Nanobody variants against a lichenan-specific phosphotransferase IIA component

The target was the lichenan-specific phosphotransferase enzyme IIA component from Bacillota.

Target sequence: MVDENSIFEIIAYGGNARAKAYEAIERAKNGDFDMAEKHLKEADDEMHKAHDVQTRIIQEEAQGIKQELSVLLVHAQDHLMTAMAERTLIENLIDLYRRVQELEAELKAIKRCCGDEKTDR

Starting nanobody, numbered sequentially along the chain: EVQLVESGGGLVQPGGSLRLSCAASGLTFSLSYMSWVRQAPGKGLEWVATISSDDDYIDYVDSVKGRFTISRDNAKKSLYLQMNSLRAEDTAVYYCAKGYFSPYFILYRGQGTLVTVSS

Backbone model:
Amino acid sequence: MVDENSIFEIIAYGGNARAKAYEAIERAKNGDFDMAEKHLKEADDEMHKAHDVQTRIIQEEAQGIKQELSVLLVHAQDHLMTAMAERTLIENLIDLYRRVQELEAELKAIKRCCGDEKTDR
Amino acid sequence: EVQLVESGGGLVQPGGSLRLSCAASGLTFSLSYMSWVRQAPGKGLEWVATISSDDDYIDYVDSVKGRFTISRDNAKKSLYLQMNSLRAEDTAVYYCAKGYFSPYFILYRGQGTLVTVSS
């Protein structure tokens, strides 16, 4: 049986990673891409802690007599795997928000130069 | 589209060294986790190494620790694998990949470059 403290550590670190990744996308939505990338790095730090615990469990299983899956262990693995998947999706969403902001800036510049004055005539 | 193009493979004697390179495009390299995975003849994919987006977290499969070094250059959008003290069991096609710590978390991979370690 996998140590319960290790299972809870994976859940906690995975949850922290998810929370930080969602903070990153909220910053990107508001155009704060420097803070978005900082929060994504903080999410990565938590994700790495969860991965380290998972690696330790794998090593202990290689040395153990018997391992059984528990619902809590499956839940912990699900937390880590989904946090990694969401981190990747949020990475792409940050890129998307950056592109949208660039396009909005280009459109505003076009309007100041040519569009609004000519259209309002 | 994402493109990952590996180079640097070849024939090398046991104990020798090779440096693999990967040129990446079509993804935000500076935010991507990058990995090397390999496939020996007649075997499944094996994860070799992963490096985080800012290179502050690196992990290797046990069989290559101390012999292989993964690195990246975000300005050049390039991933590298320095392979030292090569052994016959390192013979494989090596793939540059975007993904994490497992051959089952690979989102994109290249066509691969063949490394043959033989006398």

All structures and binding changes below were predicted by computation, and none was measured.

1. The first candidate carried Y100W and F105P in CDR3 of the starting nanobody. Tyr100 had rested against target Met47 and Met84 and hydrogen-bonded to Thr88, while Phe105 had touched target Met81 and Met84. Computed binding went down sharply, leaving the start as the current lead. No reliable complex emerged. Either the larger indole or proline's constraint on the loop could have been responsible.

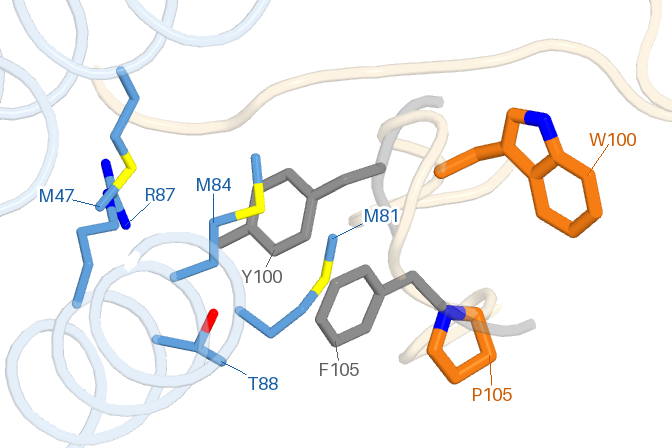
Y100W and F105P near target Met47, Met81, Met84 and Thr88, with old side chains gray, new ones orange and target residues blue. Each close-up shows one of several predicted models, with close polar atoms joined by dashes; the description keeps to bonds found in a majority of the models.

2. Y33S in CDR1 was paired with L107Q in CDR3. Tyr33 had contacted target Asp44, Met47, His48 and Arg87, hydrogen-bonding to Asp44 and His48, and Leu107 had leaned on target Thr88. The result was a large predicted loss, and neither mutation was kept. The binder's placement became uncertain. Losing the well-connected ring seemed the likelier cause, though the pair could not establish that.

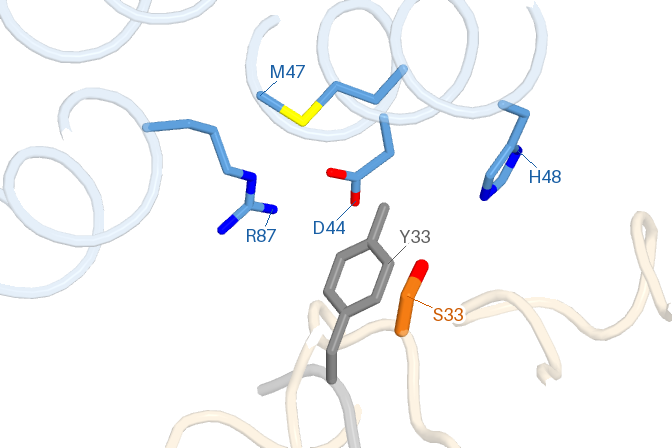
Y33S among target Asp44, Met47, His48 and Arg87.

3. D59N altered a CDR2 aspartate that hydrogen-bonded to target His51, and L107Y replaced the leucine on target Thr88. The pair was predicted to be neutral and was not adopted. Asn59 only grazed His51, Tyr107 still met Thr88, and binder Tyr100 gained a hydrogen bond to the backbone of target Met84. These changes may have been minor or may have cancelled out.

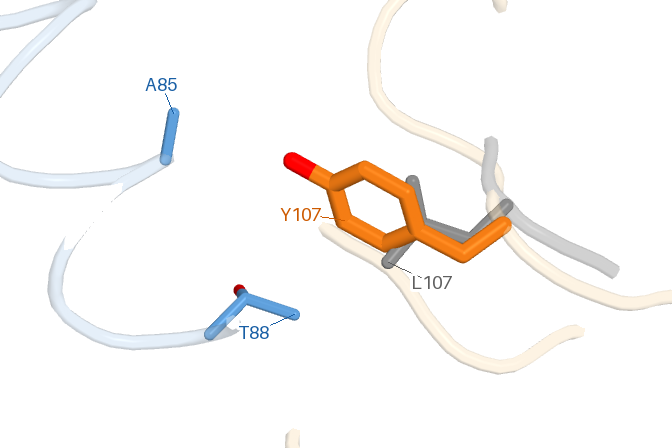
L107Y beside target Ala85 and Thr88.

4. F105Q alone replaced the CDR3 ring lying against target Met81 and Met84. Computed binding went up, and this candidate became the current lead. Gln105 kept the contact with Met81 but not with Met84. An aromatic ring was apparently unnecessary here, although the reduced contact did not explain the gain.

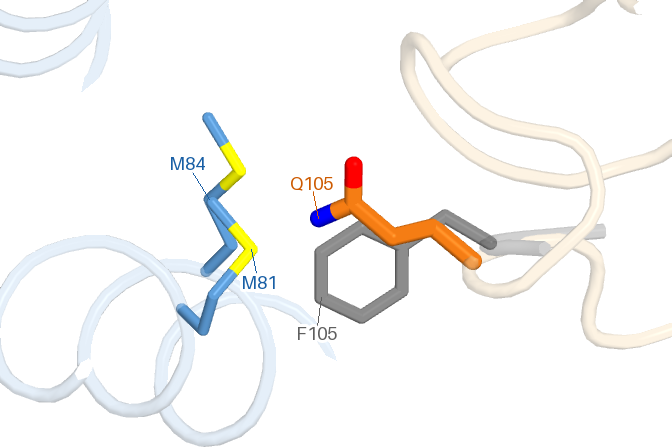
F105Q beside target Met81 and Met84.

5. In CDR2, S52N enlarged a serine that just brushed target His48. It was predicted to be strongly deleterious and was dropped. The model found no dependable binding arrangement. Since the serine had made so little contact, its value may have been its small size, with asparagine crowding the site or disturbing the loop.

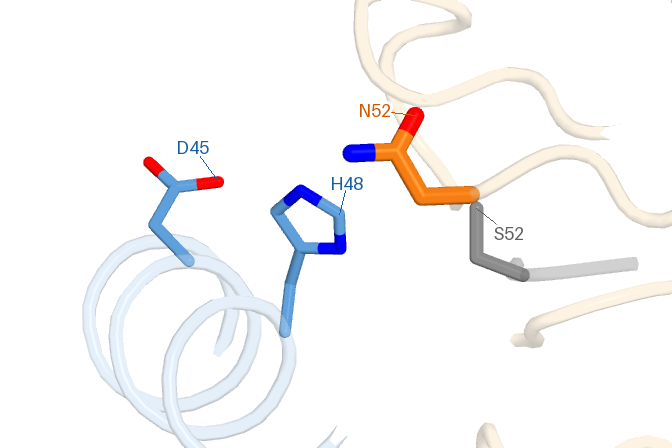
S52N near target Asp45 and His48.

6. This candidate combined L31I and Y100W. In CDR1, Leu31 had packed against target Glu37 and Glu91, with its backbone hydrogen-bonded to Arg87. Tyr100 had touched target Met47 and Met84 and hydrogen-bonded to Thr88 and the Met84 backbone. A large predicted loss left the current lead unchanged. The complex could not be modelled with confidence. Both candidates containing Trp100 had now fared badly, suggesting an oversized ring, but neither isolated it.

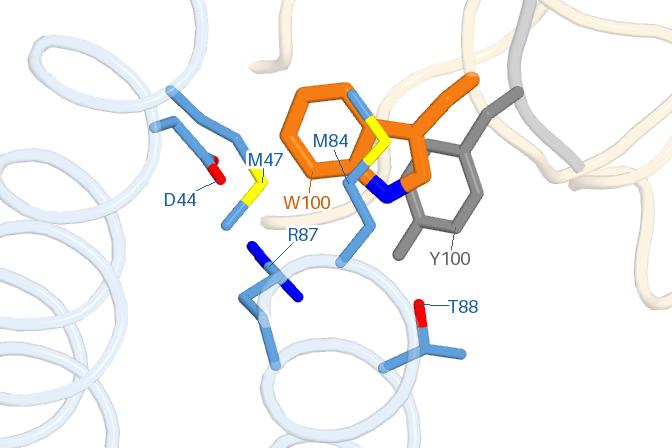
Y100W among target Met47, Met84, Arg87 and Thr88.

7. Y104E and L107E put two acidic residues into CDR3. Tyr104 had lacked any consistent target contact, whereas Leu107 had touched target Thr88. The pair gave a predicted gain and joined F105Q in the current lead. Glu107 hydrogen-bonded to target Asn92, and Glu104 found no regular partner. The new bond may have helped, but an indirect effect of Y104E was also possible.

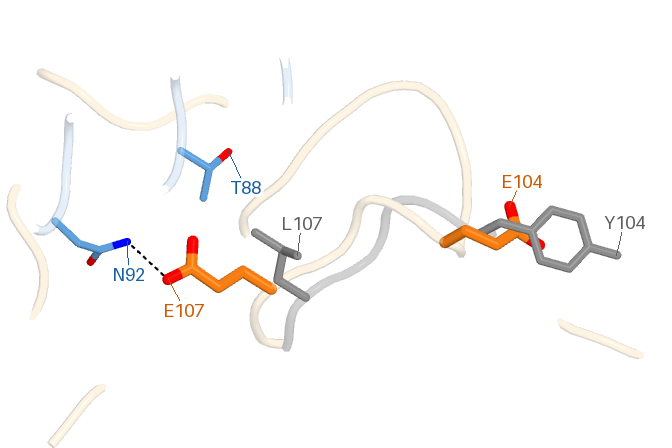
L107E and Y104E with target Thr88 and Asn92.

8. S30Y and D54Y introduced tyrosines into CDR1 and CDR2. Ser30 had not engaged the target steadily, and Asp54 only skimmed target Lys41 in the current lead. Computed binding stayed about level, so neither was carried forward. Tyr30 packed against target Glu37 and hydrogen-bonded to it, while Tyr54 lay along Lys41. The added contacts perhaps only compensated for removing a negative charge near that lysine.

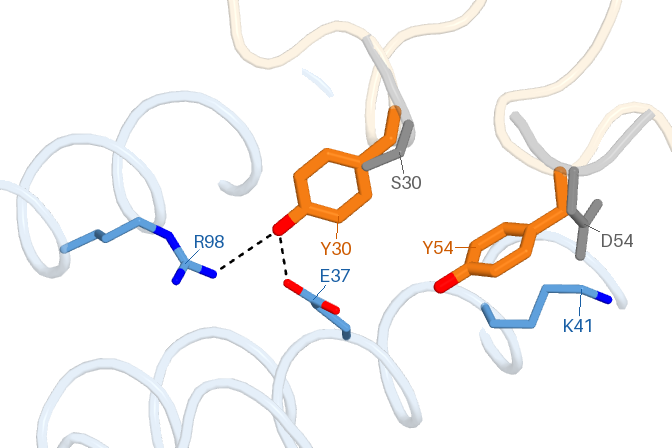
D54Y and S30Y with target Glu37, Lys41 and Arg98.

9. Next came L31V with Y57R. Leu31 had sat against target Glu37 and Glu91. Tyr57, in CDR2, had covered target His48, His51 and Asp52 and hydrogen-bonded to Asp52. Computed binding went down steeply, and the current lead stood. No trustworthy contacts could be assigned. Valine may have lacked leucine's reach, or flexible arginine may have been a poor substitute for a ring against the histidines.

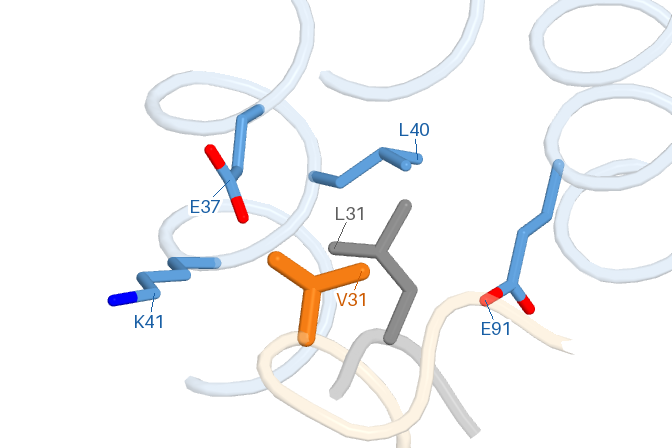
L31V near target Glu37, Leu40, Lys41 and Glu91.

10. L31Y and Y57V changed the same two residues, the leucine on target Glu37 and Glu91 and the tyrosine on target His48, His51 and Asp52. The combination was predicted to be highly deleterious and was discarded. Its binding geometry was unresolved. Extra bulk at binder position 31 and lost aromatic surface at position 57 were both plausible causes.

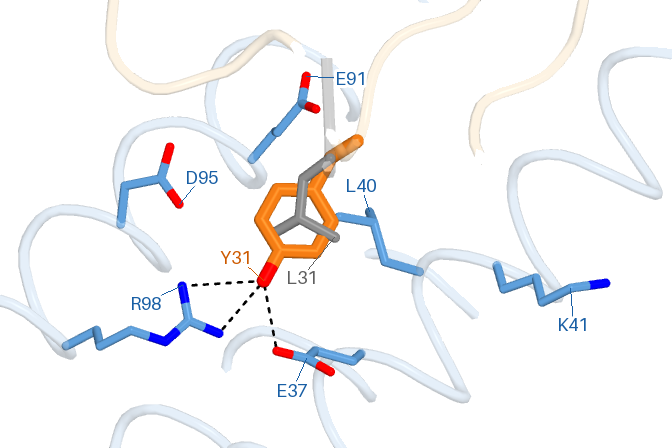
L31Y near target Glu37, Glu91, Asp95 and Arg98.

11. Y57I and Y100Q replaced two binder tyrosines, the first facing target His48, His51 and Asp52 and the second facing Met47, Met84 and Thr88. The predicted loss was large, and the current lead was retained. The model could not settle on a complex, possibly because ring packing had been removed from two parts of the interface at once.

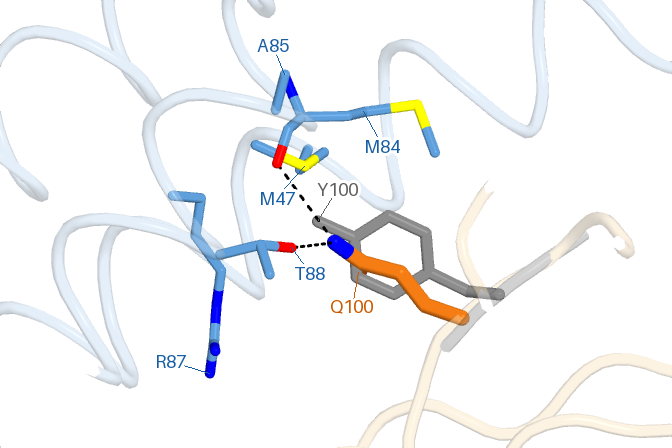
Y100Q among target Met47, Met84, Arg87 and Thr88.

12. S32K replaced a CDR1 serine hydrogen-bonded to target Glu91, while Y57N removed the ring from target His48, His51 and Asp52. Computed binding went far down, and both were set aside. No convincing interface was obtained. Lysine might have complemented Glu91 in charge yet been too long for the space, though losing Tyr57 could also have accounted for the result.

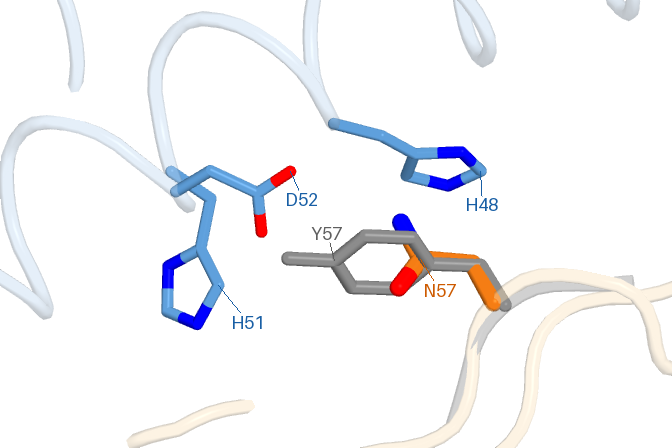
Y57N overlaid on the earlier design's pose, with target His48, His51 and Asp52.

13. Y33T alone changed the CDR1 tyrosine that touched target Met47 and Arg87 and hydrogen-bonded to Asp44 and His48. It brought a large predicted loss and was rejected. The nanobody could no longer be placed reliably. Threonine retained a hydroxyl but presumably could neither reach the same partners nor replace the ring's packing, consistent with the earlier candidate containing Y33S.

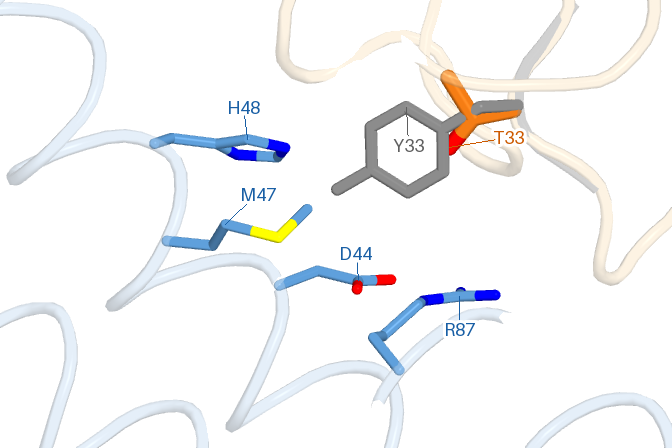
Y33T overlaid on the earlier design's pose, with target Asp44, Met47, His48 and Arg87.

14. Y100F removed the hydroxyl from the CDR3 tyrosine, which had packed against target Met47 and Met84 and hydrogen-bonded to Thr88 and the Met84 backbone. The mutation was predicted to be neutral, and the current lead kept Tyr100. Phe100 preserved both methionine contacts without either hydrogen bond. This suggested that the ring's fit against those nonpolar side chains mattered more than the hydroxyl.

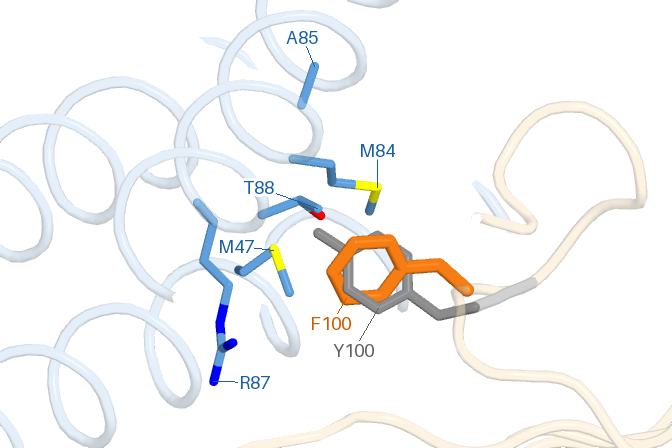
Y100F among target Met47, Met84 and Thr88.

15. D55G in CDR2 accompanied E107Q in CDR3. Asp55 had made no lasting target contact, and Glu107 had hydrogen-bonded to target Asn92. Computed binding went up, and both mutations entered the current lead. Gly55 likewise had no steady partner, while Gln107 rested on target Thr88 without the Asn92 bond. Shedding two negative charges may have suited this acidic surface, or glycine may have relaxed the loop. Charge alone could not be the rule, since candidate 7 had gained while adding acids.

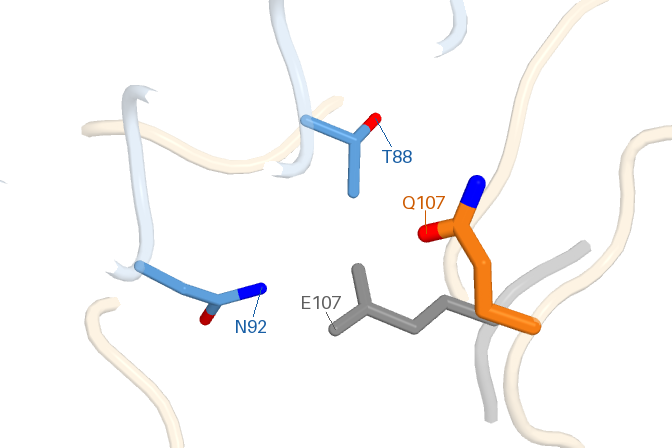
E107Q beside target Thr88 and Asn92.

16. S53T and Y57N both lay in CDR2. Ser53 had lightly touched target Asp44 and Arg87, and Tyr57 had spanned target His48, His51 and Asp52. A large predicted loss ruled the pair out. Thr53 hydrogen-bonded to Asp44, and Asn57 hydrogen-bonded to target Asp45 while touching His48. Binder Asp59 gained a bond to His48 but came close to the like-charged Asp52. Binder Tyr33 lost both its hydrogen bonds and its packing against His48. The new polar contacts apparently could not repay the disruption around the two tyrosine sites.

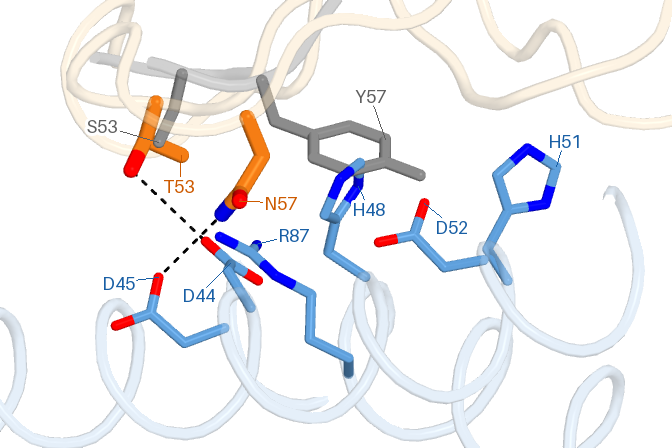
Y57N and S53T with target Asp44, Asp45, His48, His51, Asp52 and Arg87.

17. Y57D was the sole mutation, replacing the CDR2 ring on target His48, His51 and Asp52. It was predicted to be severely deleterious and was not kept. No well-defined complex resulted. Loss of the ring was a likely cause, shared by every candidate altered at this position, and repulsion from target Asp45 and Asp52 may have added to it here.

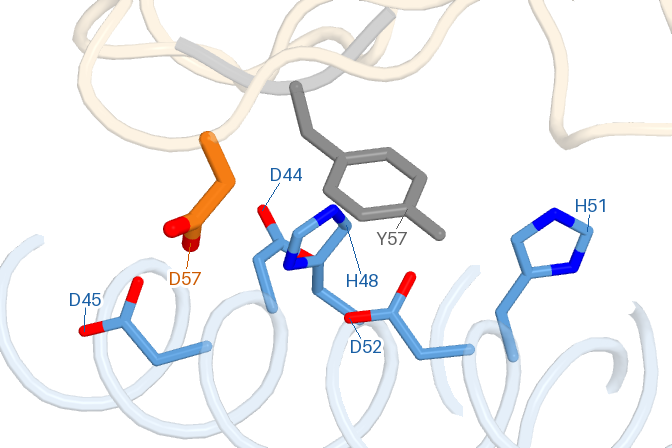
Y57D near target Asp45, His48, His51 and Asp52.

18. S53Y enlarged the CDR2 serine bordering target Asp44 and Arg87, and F101V shrank a CDR3 residue packed against target His51 and Met84. Computed binding went down heavily, so the current lead remained. The binding mode was too uncertain to interpret. Crowding by Tyr53, a gap left by Phe101, or both could have explained the loss.

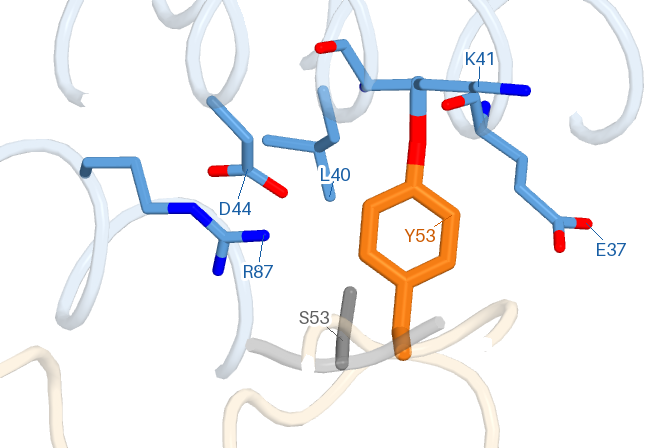
S53Y near target Lys41, Asp44 and Arg87.

The best design overall was candidate 15, which carried D55G, Y104E, F105Q and L107Q relative to the start and showed a large predicted gain over it.

Final sequence: EVQLVESGGGLVQPGGSLRLSCAASGLTFSLSYMSWVRQAPGKGLEWVATISSDGDYIDYVDSVKGRFTISRDNAKKSLYLQMNSLRAEDTAVYYCAKGYFSPEQIQYRGQGTLVTVSS

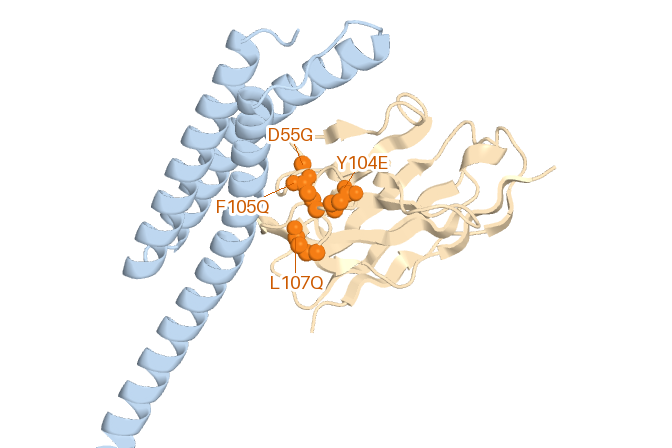
The whole final complex, with the target pale blue, the binder pale orange and side chains that differ from the start as orange spheres.

On this helical, largely acidic target surface, the predictions favored a binder built around aromatic rings. Single mutations supported Tyr33, against target Asp44, Met47, His48 and Arg87, and Tyr57, against target His48, His51 and Asp52. Binder position 100 accepted either tyrosine or phenylalanine over target Met47 and Met84. Binder Leu31 and Phe101 also supplied packing, although they were changed only alongside other residues.

Around that core, the best design kept salt bridges from binder Asp54 and Asp56 to target Lys41 and from binder Lys98 to target Glu91. Binder Thr28, Ser32 and Asp59 hydrogen-bonded to target Asp95, Glu91 and His51, respectively. Predicted gains came from the binder's periphery, with glutamine at position 105 and paired changes that left Gly55, Glu104 and Gln107. The predictions disfavored replacing Tyr33 or Tyr57 with short side chains and enlarging Ser52 to asparagine. Less certainly, because the evidence came from pairs, they favored keeping Ser32 and Ser53 small and avoiding tryptophan or glutamine at position 100.